Side-chain recognition between a minibinder and a pentapeptide repeat protein

The target was a pentapeptide repeat-containing protein from Corynebacterium mastitidis, or possibly one domain of it: MPLNFCGKNVSILESYSGEDFSHQNLDMLSAYGLTIENVSFKGSSLRHAGFTLSTLINVDFTDADLRDAWLDDTELDGCIFTNADLRGAKLEMSNITPEQLRSARTDETTRLHC

The starting design was a minibinder of 85 residues: QSLIETLEDIVKDANEKLAAAGPGKPLSEKDQIELMELFSDLLRENKGHKEILVKFVYDMIEIMTNPGAVLSPNDVLERAIKALQ

The site lay mainly on the target's loops. It offered nonpolar and aromatic side chains (I12, M28, Y32, L53, W70), hydroxyl groups (S30, T52) and an acidic pair (D72, D73). The binder's second helix ran from target M28 across W70 to D72, the following loop reached D73, and the third helix covered I12, S30 and Y32.

All structures and binding effects described here were computed, and none was tested by experiment. Each mutant was made from the best design so far, the incumbent, and compared with it. Substitutions always refer to the binder.

1. L43->N, in the second helix, made the modelled interaction much weaker. Leucine had rested against target Y32 and L53, whereas asparagine only grazed T52 and L53. Binder M36 also lost contact with target W70. An amide is similar in size to leucine's side chain but needs hydrogen-bond partners, so it was probably a poor match for this largely nonpolar patch.

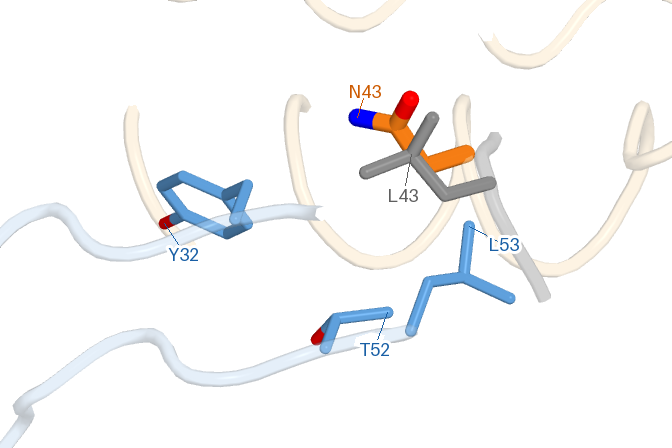
L43->N beside target Y32, T52 and L53, with the old side chain in gray, the new one in orange and target residues in blue. Each close-up shows one of several predicted models, with close polar atoms joined by dashes; the text follows the consensus of the predictions, so the two can differ.

2. For K47->E, in the loop after the second helix, the predicted effect was negative. Lysine had lain against target L53 and formed a salt bridge with D73. Glutamate kept the L53 contact but brought its own negative charge close to the aspartate. Exchanging attraction for repulsion was the likely cost.

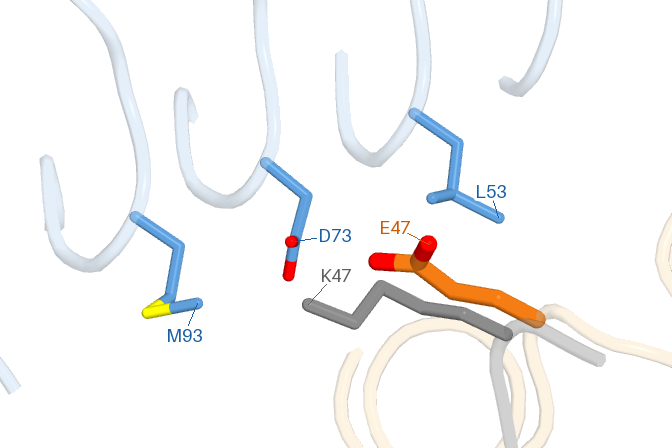
K47->E with target L53, D73 and M93.

3. M36->K, in the second helix, was predicted to be advantageous. Methionine had packed against target M28 and W70. Lysine preserved both contacts and added hydrogen bonds to the M28 backbone and to S30 and Y32, while binder R44 gained contact with target D73. Lysine's hydrocarbon stem apparently did the work of methionine, and its amino group reached polar partners that methionine had left unused. This mutant became the incumbent.

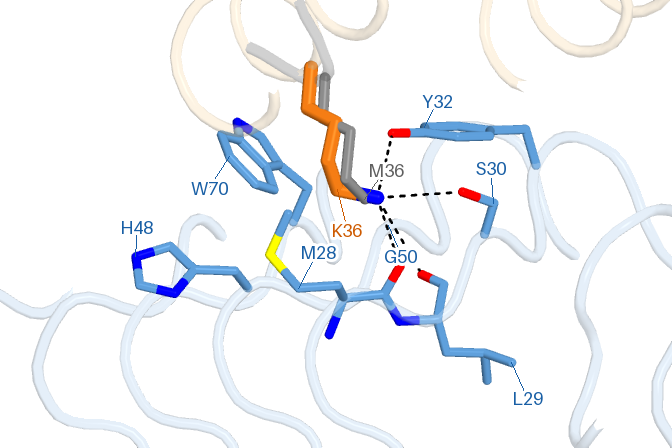
M36->K among target residues including M28, S30, Y32 and W70.

4. E62->D, in the third helix, left predicted binding essentially unchanged. Neither residue made lasting contact with the target, so shortening the side chain while keeping its charge had little to disturb. The substitution was not retained.

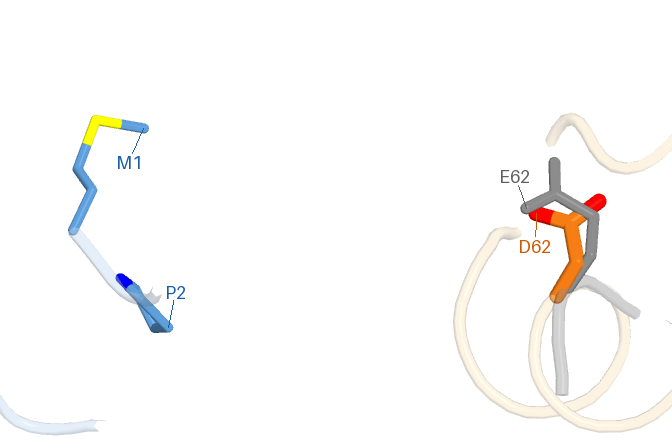
E62->D with target M1 and P2.

5. The mutant combining E29->L and L43->Q in the second helix with K55->R in the third was expected to be a far weaker binder. In the incumbent, these positions had touched target M28, the Y32/T52/L53 patch and I12, respectively. The mutant could not be placed reliably on the target, so its contacts were unknown. Another amide at position 43 was a plausible cause, given mutant 1, although the other substitutions could have contributed.

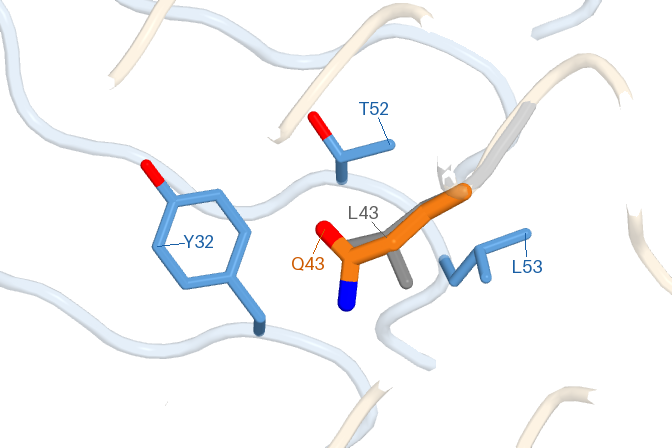
L43->Q, overlaid on the incumbent's pose, with target Y32, T52 and L53.

6. S40->N in the second helix, with K50->E and E51->I in the third, was predicted to be tolerated. Like serine, asparagine hydrogen-bonded to target T52 and D72 and lay against W70. Glutamate at 50 kept target L53 but lost G33, and isoleucine at 51 settled against I12. Binder R44 shifted from target D73 toward D72 and gained a salt bridge with E92, while binder E29 and K47 lost their contacts with target M28 and L53, respectively. Gains and losses may have cancelled, and the incumbent stayed.

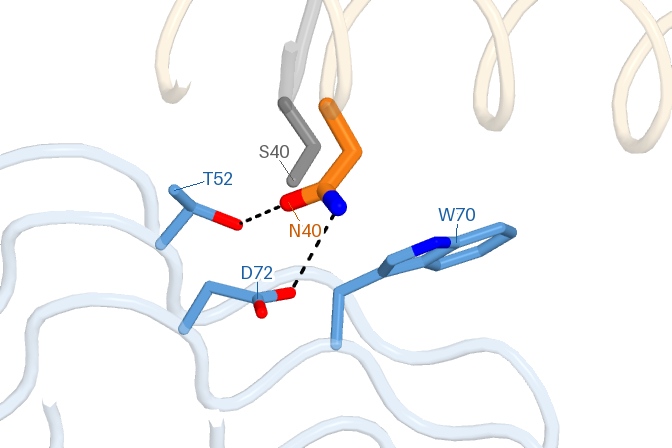
S40->N with target T52, W70 and D72.

7. With L43->A, the modelled interaction got weaker. Of leucine's target partners, Y32, T52 and L53, alanine reached only the last. Binder S40 lost its hydrogen bond to target T52, and binder R44 and K47 lost some packing, although binder K50 gained a hydrogen bond to the target's L53 backbone. The predicted penalty was milder than with asparagine, suggesting that underfilling this patch cost less than placing a polar group in it.

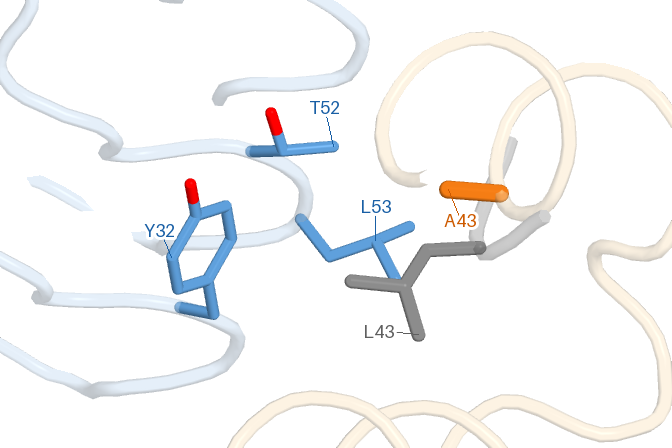
L43->A with target Y32, T52 and L53.

8. K36->R was predicted to be damaging, despite conserving the charge. Arginine still packed on target M28 and hydrogen-bonded to its backbone and to S30, but it gave up the W70 contact and the bond to Y32. Binder S40 also lost its bond to target D72, and binder R44 its contact with D73. The broad, flat guanidinium group evidently fitted less well than lysine's compact tip.

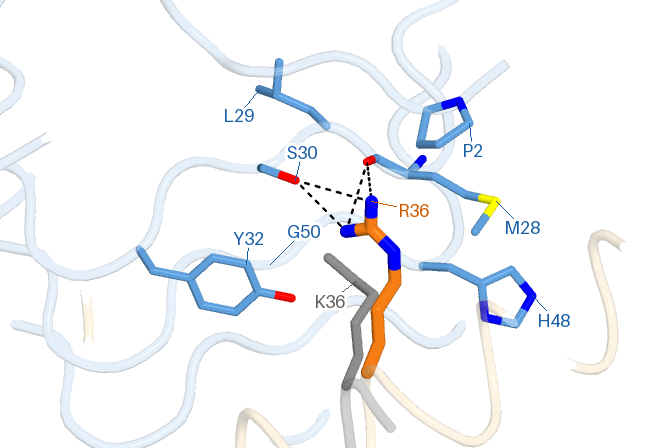
K36->R among target residues including M28, S30, Y32 and H48.

9. Combining L43->R with K50->T and D59->W, the latter two in the third helix, had a strongly negative predicted effect. No dependable binding arrangement emerged. Binder K50 had previously lain against target G33 and L53, and D59 had made no persistent contact. A long, charged residue replacing leucine on the Y32/L53 patch was the leading suspect, but this mutant could not separate the causes.

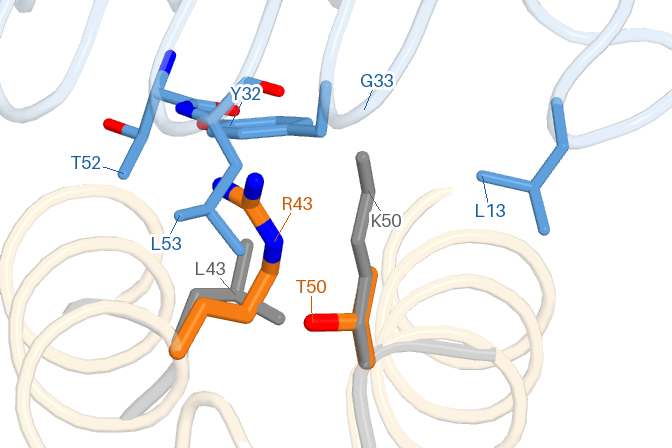
L43->R and K50->T, overlaid on the incumbent's pose, with target L13, Y32, G33, T52 and L53.

10. The modelled interaction grew stronger with R44->S in the second helix, I61->V in the third and V70->S in a loop. Arginine had formed a salt bridge with target D72 and leaned on D73, whereas serine hydrogen-bonded to both. Position 61 exchanged contact with target Y32 for S30, and position 70 stayed clear of the target. A short hydroxyl side chain may have engaged the acidic pair with less loss of flexibility than arginine, but no substitution was tested alone. All three were carried forward in the new incumbent.

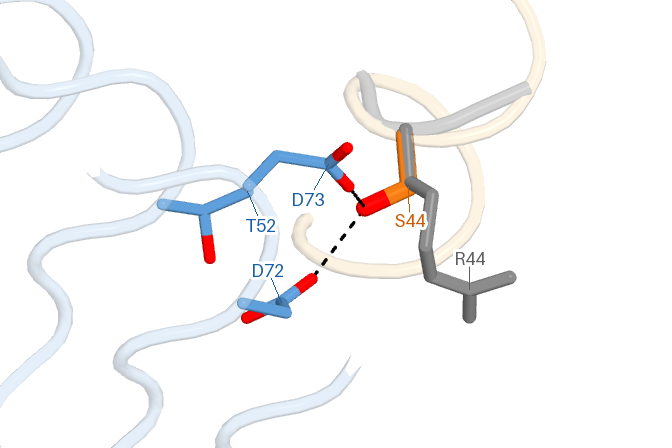
R44->S with target T52, D72 and D73.

11. D41->K in the second helix, together with E51->K and E62->D, made no clear difference to predicted binding. Positions 41 and 62 lacked stable target contacts before and after. The glancing contact of binder E51 with target I12 disappeared, as did the packing of binder V54 on that residue. The charge reversals probably lay too far toward the periphery to matter, and none of the substitutions was kept.

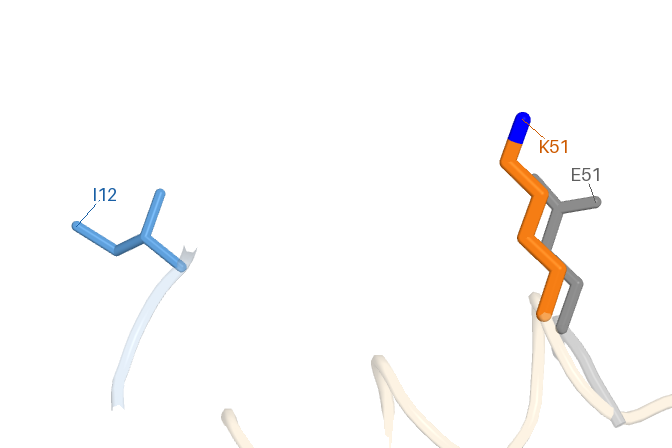
E51->K with target I12.

12. A mutant carrying E29->V, E51->F and E62->D was expected to bind about as well as the incumbent, and did not replace it. Valine only brushed target M28, where glutamate had packed. Phenylalanine made fuller contact with target I12, and position 62 remained uninvolved. As in mutant 6, a hydrophobic residue at 51 found I12 without an overall gain for the combination.

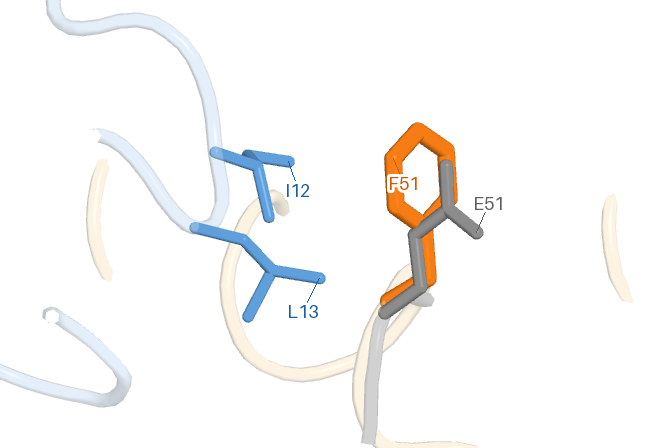
E51->F with target I12 and L13.

13. I33->T, in the second helix, was expected to give a weaker binder. Isoleucine had packed against target M28 and H48, while threonine merely skimmed these and W70. Binder E37 also lost its packing on target W70. Threonine retains isoleucine's branching but is smaller and more polar, which suggested that nonpolar bulk mattered here.

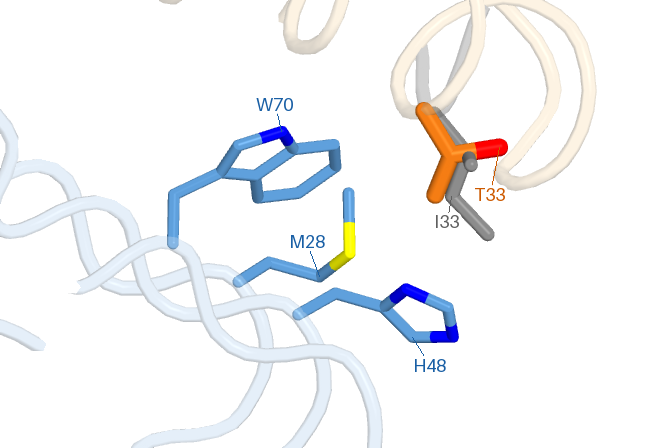
I33->T with target M28, H48 and W70.

14. The predicted effect of L18->K, in the first helix, was neutral. Neither side chain engaged the target. Binder K36 gained a hydrogen bond to the backbone of target H48, and binder S40 lost its bond to target T52, but no direct contact explained these distant shifts. The incumbent was kept.

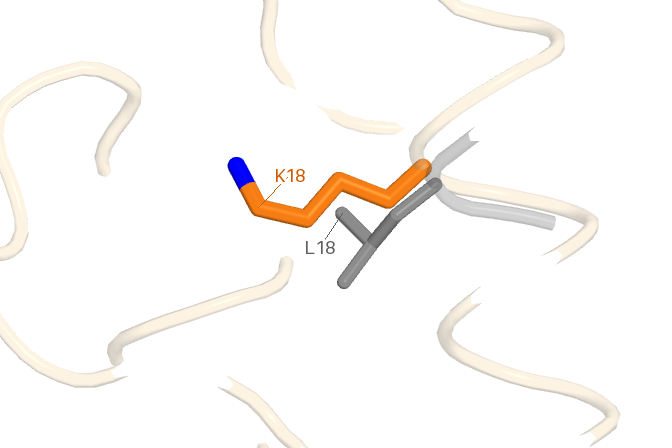
L18->K, with no target residue near enough to be drawn.

15. The loop substitutions G48->E and L71->K, with K55->E in the third helix, were predicted to be tolerated but were not adopted. Neither loop position held a contact with the target in either design. Glutamate at 55 lay against target I12 just as lysine had, so that contact probably relied on the side chain's hydrocarbon portion rather than its charge.

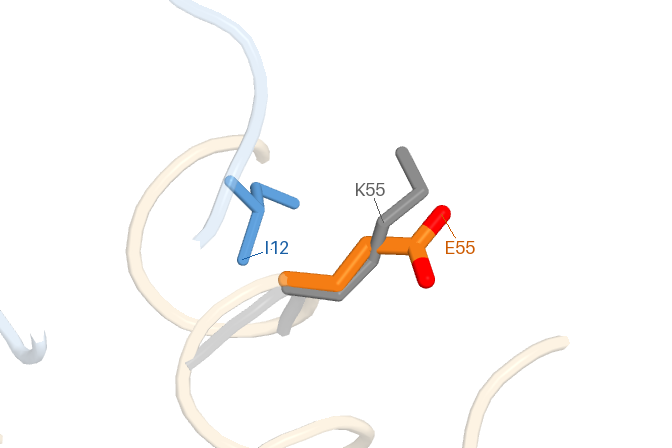
K55->E with target I12.

16. L43->H was predicted to be severely damaging. Histidine kept contact with target T52 and L53 but lost Y32. The disturbance spread along the helix: binder E29 left target M28, E37 left W70, and S40 lost its hydrogen bond to T52. A rigid, polar ring seemed unable to reproduce leucine's fit. Every single substitution tried at this position had lost the Y32 contact.

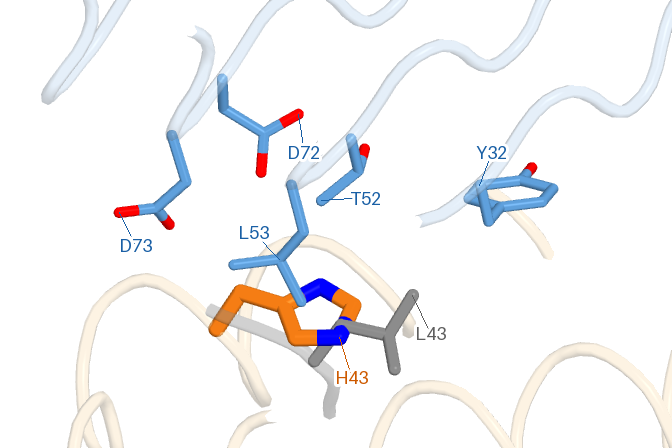
L43->H with target Y32, T52, L53, D72 and D73.

17. With K36->W, S40->M and K47->Y together, the modelled interaction became much weaker. The calculations gave no trustworthy placement on the target. The substitutions removed the side chains that had hydrogen-bonded to target M28, S30 and Y32 (binder K36), hydrogen-bonded to T52 and D72 (binder S40), and formed the salt bridge with D73 (binder K47). Lost polar pairing and added bulk probably both contributed, though their shares could not be assigned.

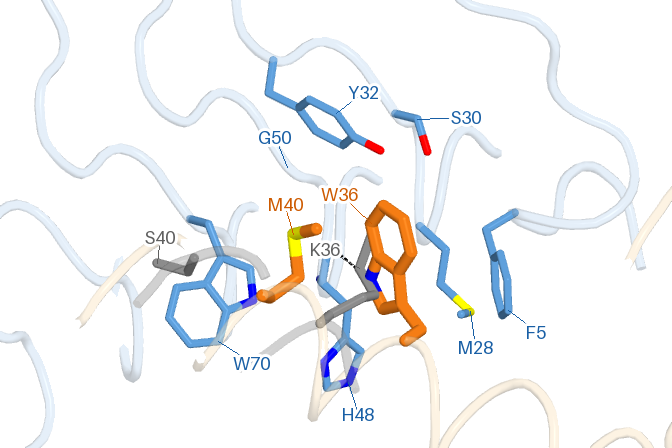
K36->W and S40->M among target residues including M28, S30, Y32 and W70.

The best design overall was mutant 10, which carried M36->K, R44->S, I61->V and V70->S: QSLIETLEDIVKDANEKLAAAGPGKPLSEKDQIELKELFSDLLSENKGHKEILVKFVYDMVEIMTNPGASLSPNDVLERAIKALQ

It was expected to be a far stronger binder than the starting design, and its interface was modelled with confidence.

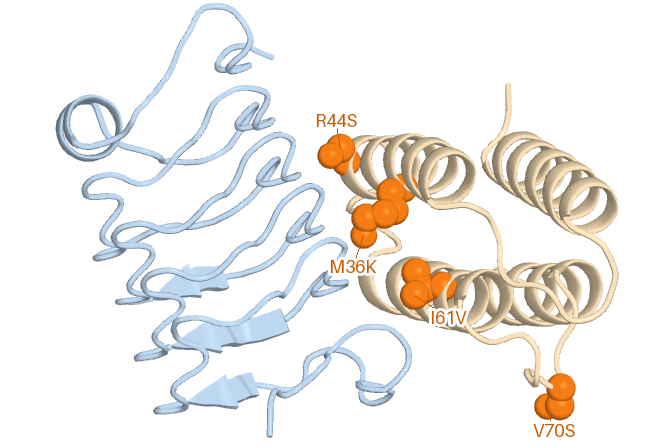
The whole final complex, with the target in pale blue, the binder in pale orange and the side chains that differ from the starting design as orange spheres.

For this target, the predictions favored a second helix that combined nonpolar packing with well-placed hydrogen-bond donors. Binder position 43 called for leucine against target Y32, T52 and L53, and position 33 for nonpolar bulk, as in isoleucine, against M28 and H48. At 36, lysine surpassed both methionine and arginine, packing on target M28 and W70 while bonding to the M28 backbone, S30 and Y32. Toward the target's D72 and D73, the preferred arrangement had small polar residues at 40 and 44 and a positive charge at 47, although the evidence for 40 and 44 came only from combined substitutions.

In the final model, binder E37 also hydrogen-bonded to target W70 and formed a salt bridge with R111. Binder V57 and Y58 covered target Y32, and V54 met I12, but these positions were never varied. Positions 51, 55 and 62 appeared permissive. The predictions argued against polar or undersized residues at 33 and 43, a negative charge at 47, and loading positions 36, 40 and 47 together with bulky, hydrophobic side chains.